# Designing an antibody Fv against a DUF4296 domain-containing protein

The target, a DUF4296 domain-containing protein from Ignavibacteria: MKPVKKDSKIILCSLILLFFSLSCNKNKLSEDVAVKVYVEKIVVEEKYATQPDSIVFYKSKIFSKYNTSEEALKLFMYDLGFKSEFWNNFFKKADEYLIQLKKDRVID

The starting Fv, numbered sequentially along each chain: VH: EVHLVESGGALVKPGGSLKLSCAASGFSIRLYMMSWVRQTPDKRLEWVATIIAGVDLTYYPDSVKGQFTISRDNAKNTLYLQMSSLKSEDTAMYYCSILIYGYLYYWGQGTSVTVSS VL: DVLMTQTPLSLPVSLGDQASISCKSSQSLVASDGTNLLEWYLQKPGQSPKLLVYKASNRFSGVPDRFSGSGSGTDFTLKISRVEAEDLGTYYCFQSYNILRAFGGGTKLEIK

Here is the predicted structure of the unmutated complex.
């Protein structure tokens, strides 16, 4: 029995697991961060509605600031659809943050 | 002050299509989750669509999934409901609403859709 | 999906009577923080529905204290201690627990 065949399967499985681990770890969002990213994103889209280049620029700054991506946010929010209590808590927190930004005159 | 005005309701034949509009003033629809709710002639209320602010996520009950499409035009501050393959069961007053804290907080006056031969 | 069962469907009263409306859900509406994600809406004749009670027992702004919401889990009640003419209309319970929202069948409060 050749050990090479067994070692190749083990190595391939290890590389696949390592790849998934690196992807998952980089983009995992906590609820509190997801709330901030979500709200700040829609504020930028509102503020720069007529300036597409500014939207692209400032959204990239938000994603860099929180070490995440637009796809990670969309995946997080899609998953909320299957977790009813977290869904309602997320939007409650998002609305509170948005209202606070209005009070602090960060937005109109 | 917040105002929602639905329009586009009509009498249509079964199998027909219709697009409803909800024009908003006094706030930006881009910032809020919005829904369509219908009231059938027997006065029952049914939630039929929700659109999430800022991402392209929409939700529908099984009763209208694949038949209705909720959308918005943020530049026009207007919410839409595209309805296709209309049936007599779709006869209702259609309301749009803004959700705040998850509650149906502001409602429009409604627009009437009648599906009849 | 969450089924919402509301009784009675019609509630004839005399002015000044107490009224009581029941709403039952097919599953618990209790969130992780202990709150009940159930609302009551009132639709007066010729008007759109309006929020009356949220989190099962909290009166919305401007709602008179003769309205009282109670209950937990799957069983909820709305009481009106002394019915006035302005309270006439149709009352709906509504679960905001999950994204697939649902109303109760409605209770029409009307004069005998």
């Amino acid at each position: 029995m050749k050990p090479v065949k067994k070692d190749s399967k083990i190595i391939l499985c290890s590389l696949i697991l390592l790849f998934f681990s690196l992807s998952c770890n980089k983009n995992k969002l906590s609820e509190d961060v997801a709330v901030k990213v979500y709200v700040e994103k829609i504020v930028v889209e509102e503020k720069y509605a007529t300036q597409p280049d500014s939207i692209v620029f400032y959204k990239s700054k938000i994603f860099s600031k929180y070490n995440t991506s637009e796809e990670a946010l969309k995946l997080f929010m899609y998953d909320l659809g299957f977790k009813s209590e977290f869904w309602n808590n997320f939007f409650k927190k998002a609305d509170e943050y948005l209202i606070q930004l209005k009070k602090d005159r960060v937005i109109d | 002050e917040v105002h929602l005005v639905e329009s586009g309701g009509a009498l249509v034949k079964p199998g027909g299509s219709l697009k409803l509009s909800c024009a908003a003033s006094g706030f930006s629809i881009r910032l809020y989750m919005m829904s369509w709710v219908r009231q059938t002639p027997d006065k029952r209320l049914e939630w039929v669509a929700t659109i999430i602010a800022g991402v392209d996520l929409t939700y529908y009950p099984d009763s209208v999934k694949g038949q209705f499409t909720i959308s918005r035009d943020n530049a026009k501050n207007t919410l839409y409901l595209q309805m296709s393959s209309l049936k007599s069961e779709d006869t209702a007053m259609y309301y749009c609403s803004i959700l705040i804290y998850g509650y149906l907080y502001y409602w429009g006056q409604g627009t009437s859709v009648t599906v009849s031969s | 999906d969450v089924l919402m069962t509301q009784t009675p469907l019609s509630l004839p009263v005399s002015l000044g009577d107490q009224a009581s409306i029941s709403c039952k859900s097919s599953q618990s509406l209790v969130a992780s923080d202990g709150t009940n994600l159930l609302e009551w809406y009132l639709q007066k004749p010729g008007q759109s529905p309006k929020l009356l009670v949220y989190k099962a027992s909290n009166r919305f702004s401007g709602v008179p204290d003769r309205f009282s919401g109670s209950g937990s889990g799957t069983d909820f009640t709305l009481k009106i201690s002394r019915v006035e003419a302005e309270d006439l209309g149709t009352y709906y319970c509504f679960q905001s627990y999950n994204i697939l929202r649902a109303f109760g069948g409605g209770t029409k409060l009307e004069i005998k």

Every structure and effect on binding here is a computer model's prediction, and none has been measured.

## Design 1

What happens when light-chain D33→R reverses a charge in CDR-L1?

Prediction: The design is about level with the start by the score, so the start remains the running best. The aspartate only grazes target K92, and the arginine, in a shifted pose, only grazes target E85 and N89. Neither side chain is firmly engaged, which may be why the charge matters little here.

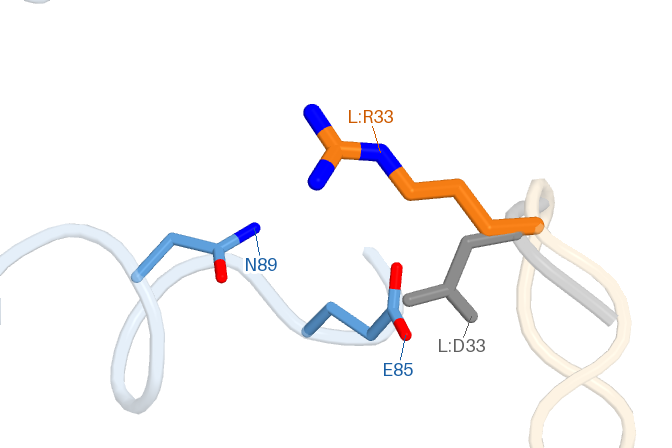
Light-chain D33→R with target E85 and N89, the old binder laid onto the new pose; in close-ups the old side chain is gray, the new one orange and target residues blue. Only one of the repeated predictions is pictured each time, with dashes for its possible hydrogen bonds; only those that persist from model to model count as bonds in the text.

## Design 2

How does heavy-chain V55→L/D56→T in CDR-H2 fare, together with light-chain A31→Q in CDR-L1?

Prediction: It is inferior by the score. Heavy-chain L55 rests against target M77 just as valine does, while T56 gives up the aspartate's faint contact with target K74. Light-chain Q31 brushes target N88 and N89 as well as E85. Losing an acid near a lysine could hurt, but the three mutations cannot be judged separately.

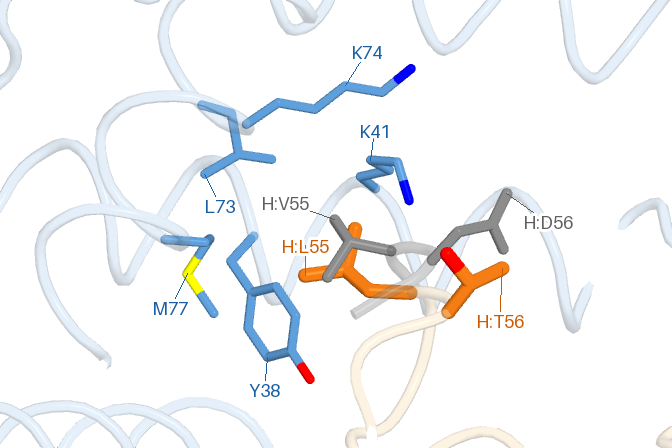
Heavy-chain V55→L/D56→T with target Y38, K41, L73, K74 and M77.

## Design 3

Does the extra methyl group of light-chain S96→T, in CDR-L3, make a difference?

Prediction: By the score, essentially none. Threonine keeps the backbone hydrogen bond to target N88 and adds a second bond to it, but neighboring light-chain Y97 loses its own bond to N88. The gain and loss may cancel, and serine stays.

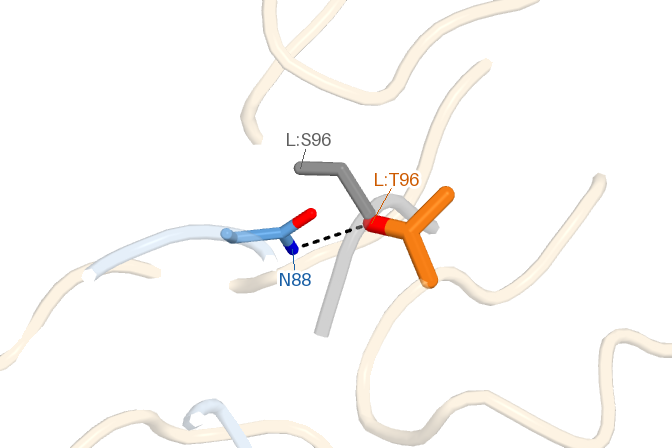
Light-chain S96→T with target N88.

## Design 4

What comes of heavy-chain S28→N/M33→S/G54→Q, spread over CDR-H1 and CDR-H2?

Prediction: The result is inferior by the score. In the running best, heavy-chain S28 hydrogen-bonds to target E46, M33 lies against target F91, and the backbone of G54 bonds to target K41. The mutant cannot be placed reliably, so its contacts are unknown. Serine may be too small to cover F91, or glutamine may not fit where glycine does, but neither idea is tested alone.

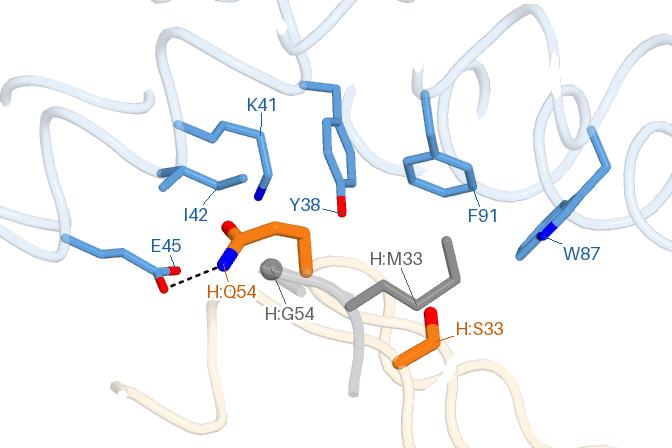
Heavy-chain M33→S/G54→Q with target Y38, K41, I42, E45, W87 and F91.

## Design 5

Does moving a side-chain branch matter, as in heavy-chain I29→L in CDR-H1?

Prediction: This design is superior by the score and becomes the running best. Isoleucine has no lasting contact with the target, whereas leucine packs against target I42, E46 and L98, a partly hydrophobic patch that suits a nonpolar side chain.

The pose also moves. Heavy-chain V55 reaches target Y38, L57 reaches target K74, and Y59 bonds to the backbone of target Y78, while heavy-chain S28 and R30 lose hydrogen bonds to target E46 and E45. The benefit may lie in this repositioning as much as in the leucine's own contacts.

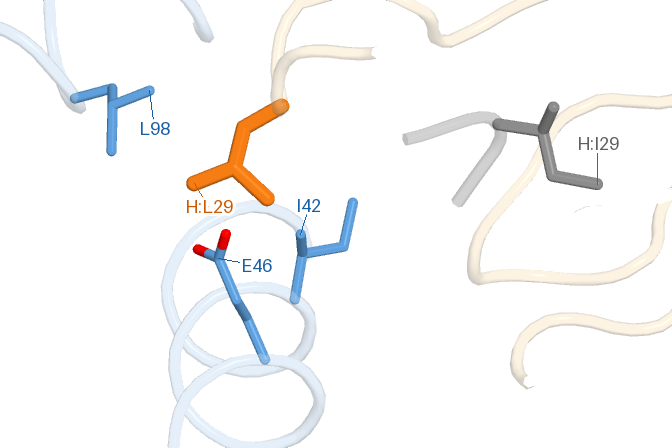
Heavy-chain I29→L with target I42, E46 and L98, the old binder laid onto the new pose.

## Design 6

What is the effect of removing a hydroxyl with heavy-chain Y59→F in CDR-H2?

Prediction: The two designs are comparable by the score, and tyrosine stays. Phenylalanine still packs against target Y78 and F82, but loses the hydrogen bonds to the Y78 backbone and W87, along with the packing on W87. Those bonds seem dispensable, though new contacts from heavy-chain V55 and Y101 may compensate.

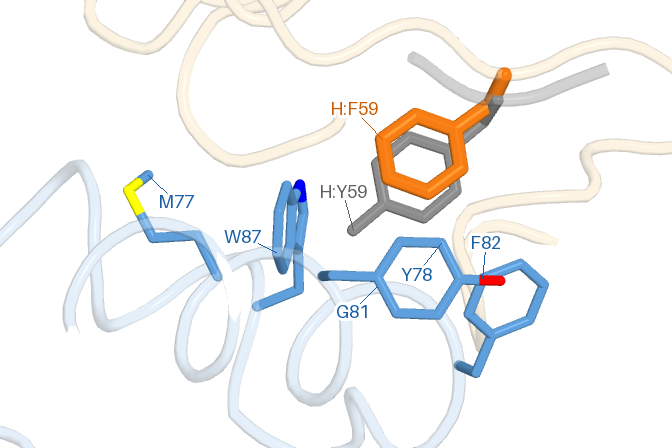
Heavy-chain Y59→F with target M77, Y78, G81, F82 and W87.

## Design 7

How does an aromatic ring do at heavy-chain I52→F, also in CDR-H2?

Prediction: It is far inferior by the score. Phenylalanine keeps the isoleucine's contacts with target W87 and F91 and adds M77. However, heavy-chain L57 comes away from W87, and Y59 loses both its hydrogen bonds. Design 6 tolerates similar losses, so they do not explain the drop. The ring may simply be too bulky for this spot.

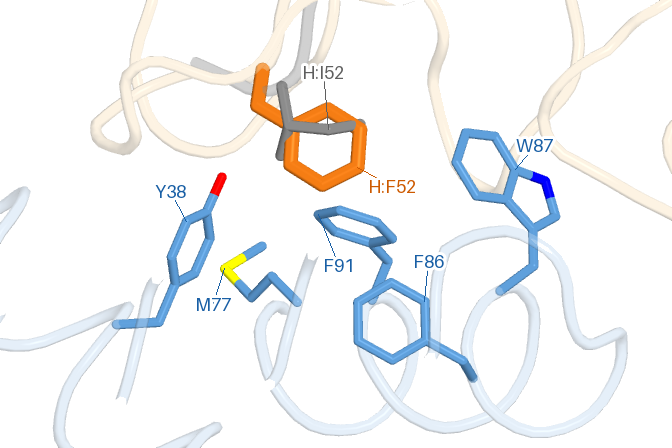
Heavy-chain I52→F with target Y38, M77, F86, W87 and F91.

## Design 8

What if heavy-chain Y59→R is combined with light-chain L37→H/I99→M, in CDR-L1 and CDR-L3?

Prediction: The combination proves inferior by the score. Heavy-chain R59 still lies against target Y78 and F82, but lacks the tyrosine's hydrogen bonds and its contact with W87. Light-chain M99 keeps target F82 and W87, loses G81 and gains a backbone-to-backbone bond with F82. Light-chain position 37 remains peripheral, near target N88. A charge among aromatic rings could be costly, but no one mutation can be blamed.

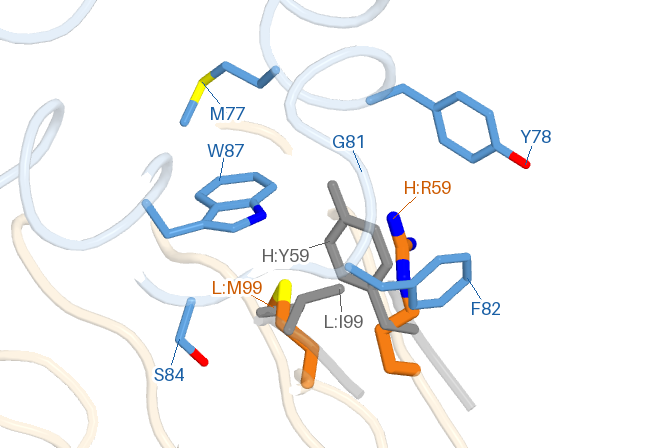
Heavy-chain Y59→R and light-chain I99→M with target M77, Y78, G81, F82, S84 and W87.

## Design 9

How does CDR-L3 respond to light-chain L100→P?

Prediction: Proline is inferior to leucine by the score. Leucine packs against target F82, while proline makes no stable contact. Light-chain I99 and heavy-chain Y59 also lose hold of F82. Proline restricts the backbone and has no amide hydrogen, so it may reshape the loop as well as removing a hydrophobic contact.

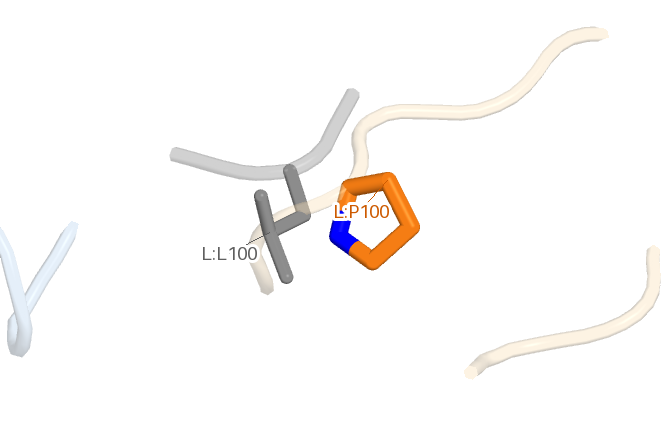
Light-chain L100→P, the old binder laid onto the new pose, with no target residue close enough to draw.

## Design 10

What does swapping a ring for a branched side chain do in heavy-chain Y59→I?

Prediction: The score shows no real change, and the running best stands. Isoleucine keeps none of the tyrosine's contacts with target Y78, F82 and W87, while heavy-chain V55 picks up target L73 and K74. Together with design 6, this suggests that a position can touch the target extensively without being essential.

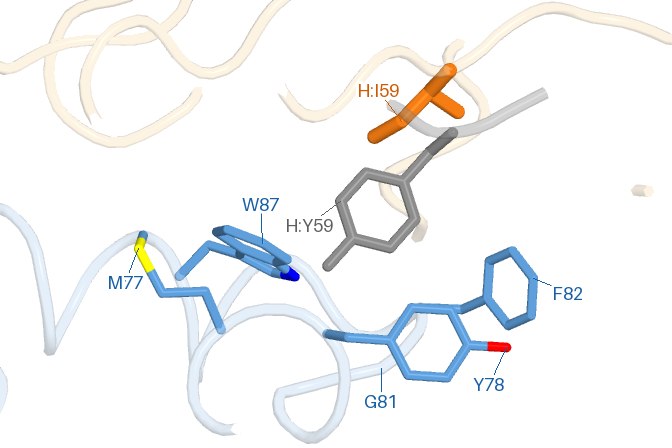
Heavy-chain Y59→I with target M77, Y78, G81, F82 and W87.

## Design 11

Where does a larger side chain lead with heavy-chain L29→F in CDR-H1?

Prediction: It gives a new running best, superior by the score. The leucine's packing against target I42, E46 and L98 disappears, and phenylalanine has no consistent target contact. As the pose shifts, heavy-chain S28 regains its bond to target E46, L31 packs on E46, and R30 reaches target A49. Heavy-chain L57 and Y59 lose some contacts. Direct contact cannot explain the gain, so position 29 may act by shaping its loop.

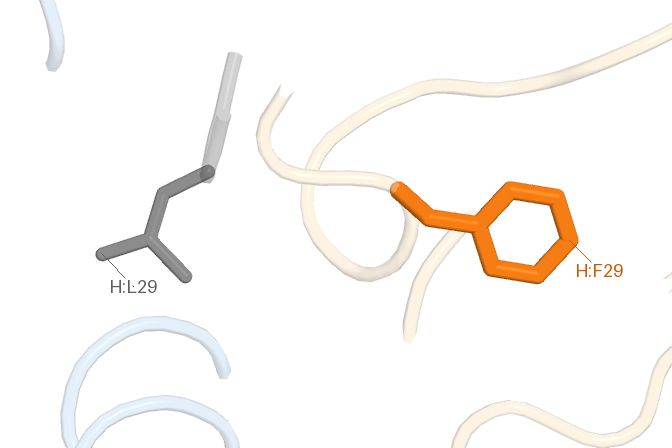
Heavy-chain L29→F, the old binder laid onto the new pose, with no target residue close enough to draw.

## Design 12

What follows from placing an imidazole ring in CDR-L3 with light-chain S96→H?

Prediction: By the score, the design is far inferior. Serine hardly touches target N88 in this pose, and histidine gains a backbone hydrogen bond to it. Meanwhile light-chain I99 loses its bond to target S84, and heavy-chain Y59 its bond to target W87. Since threonine is tolerated in design 3, the larger ring may be disturbing a site that suits small residues.

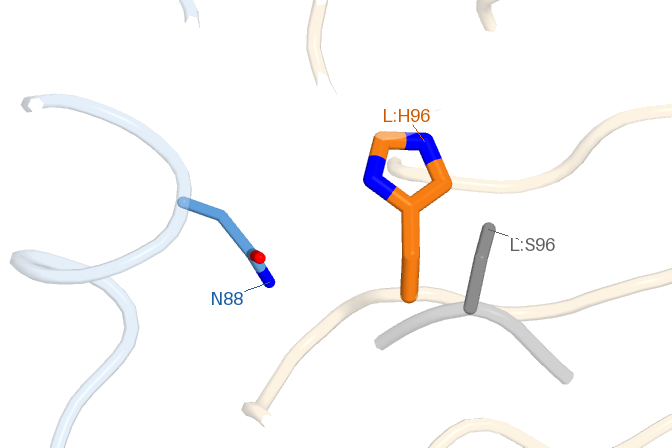
Light-chain S96→H with target N88.

## Design 13

How does heavy-chain L31→F in CDR-H1 perform alongside light-chain D33→N/Y97→F in CDR-L1 and CDR-L3?

Prediction: The trio is inferior by the score, and by a wide margin. Heavy-chain F31 keeps target I42 and L98 but loses E46. Light-chain D33 forms a salt bridge with target K92 in the running best, which neutral asparagine cannot do. Light-chain F97 only skims target S84, without the tyrosine's backbone bond to N88. The pose shifts too, taking heavy-chain I52 off target F91. Any of these losses could contribute.

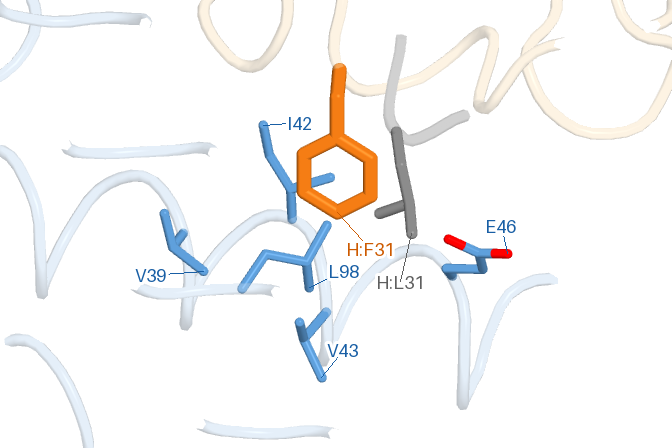
Heavy-chain L31→F with target V39, I42, V43, E46 and L98.

## Design 14

What results from heavy-chain F29→L/Y101→N, in CDR-H1 and CDR-H3, with light-chain N98→D in CDR-L3?

Prediction: Superior by the score, this becomes the running best. Heavy-chain L29 packs against target V43, E46 and L98, where phenylalanine has no steady partner. Heavy-chain N101 gives up the tyrosine's contacts with target D95 and I99 and only grazes N88. Light-chain D98 turns a glancing contact with target S84 into a backbone hydrogen bond.

In the shifted pose, heavy-chain D56 and L57 engage target K74, while R30 and L31 stop packing on target E46. Leucine at 29 is the weaker choice in design 11, so the other two mutations probably matter, though neither is isolated.

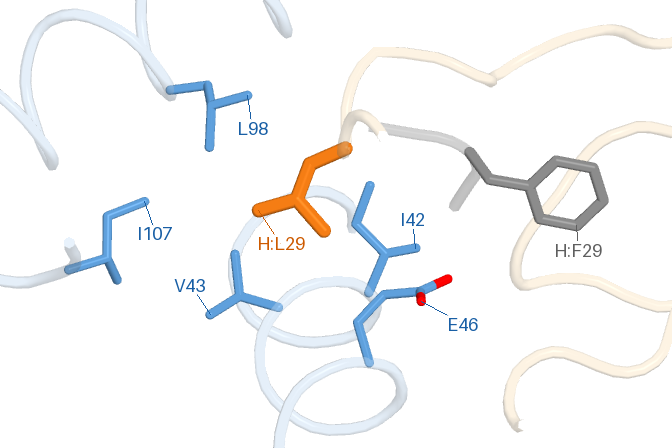
Heavy-chain F29→L with target I42, V43, E46, L98 and I107, the old binder laid onto the new pose.

## Design 15

What does light-chain L100→P do in this altered CDR-L3?

Prediction: It comes out far inferior by the score. As in design 9, proline loses the leucine's packing against target F82. Backbone hydrogen bonds from light-chain Y97 to target S84 and from light-chain I99 to target F82 also go, and a new salt bridge between heavy-chain R30 and target E46 does not make up the loss. The loop seems to need its original shape here.

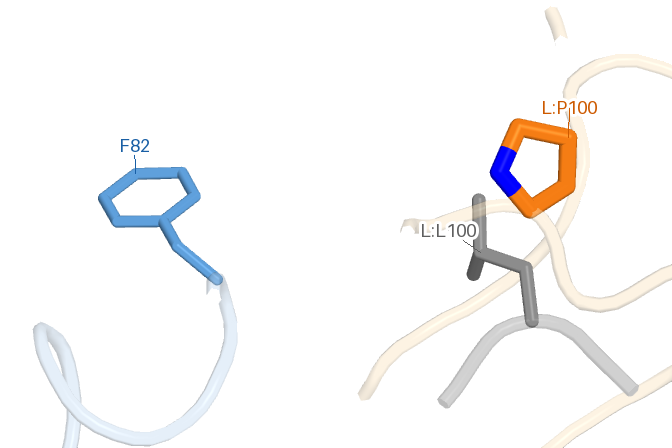
Light-chain L100→P with target F82.

## The overall best

Design 14 is the overall best, far superior to the start by the score and with a confidently predicted interface. It carries heavy-chain I29→L/Y101→N and light-chain N98→D.

Its sequence: VH: EVHLVESGGALVKPGGSLKLSCAASGFSLRLYMMSWVRQTPDKRLEWVATIIAGVDLTYYPDSVKGQFTISRDNAKNTLYLQMSSLKSEDTAMYYCSILINGYLYYWGQGTSVTVSS VL: DVLMTQTPLSLPVSLGDQASISCKSSQSLVASDGTNLLEWYLQKPGQSPKLLVYKASNRFSGVPDRFSGSGSGTDFTLKISRVEAEDLGTYYCFQSYDILRAFGGGTKLEIK

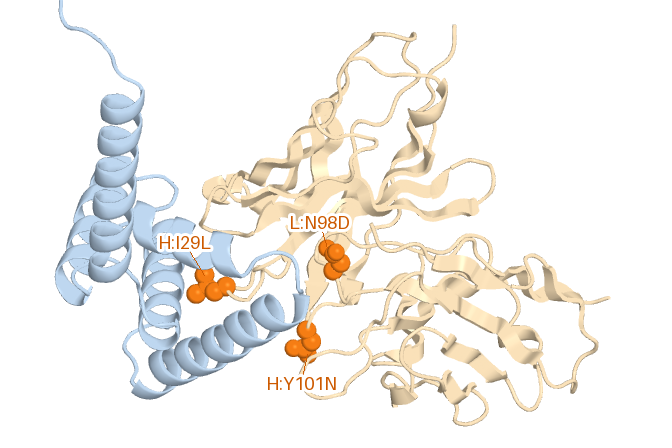
The whole final complex, with the target pale blue, the binder pale orange and side chains that differ from the start as orange spheres.

## What this target wants from a binder

The predictions favor nonpolar side chains of moderate size against the target's exposed aromatic and hydrophobic residues. Heavy-chain I52 and light-chain I99 cover target W87, heavy-chain M33 and Y32 cover target F91, and heavy-chain V55 and L57 cover target M77. Light-chain L100 on target F82 has the clearest support, since proline is inferior there in two backgrounds. At heavy-chain 29, leucine and phenylalanine both do well, apparently in part by setting the pose.

Polar contacts surround this core. The CDR-L3 backbone bonds to target F82 and S84, the CDR-H2 backbone to target Y38, K41 and K74, and heavy-chain R30 forms a salt bridge with target D95. Heavy-chain N101 and light-chain D98 are favored as a pair with heavy-chain L29. Light-chain 96 suits a small serine or threonine, while heavy-chain 59 accepts tyrosine, phenylalanine or isoleucine.

The predictions argue against proline at light-chain 100, histidine at light-chain 96 and phenylalanine at heavy-chain 52. The last two each add a contact of their own yet fare far worse, so fitting the surrounding loops appears to count for more than touching more of the target.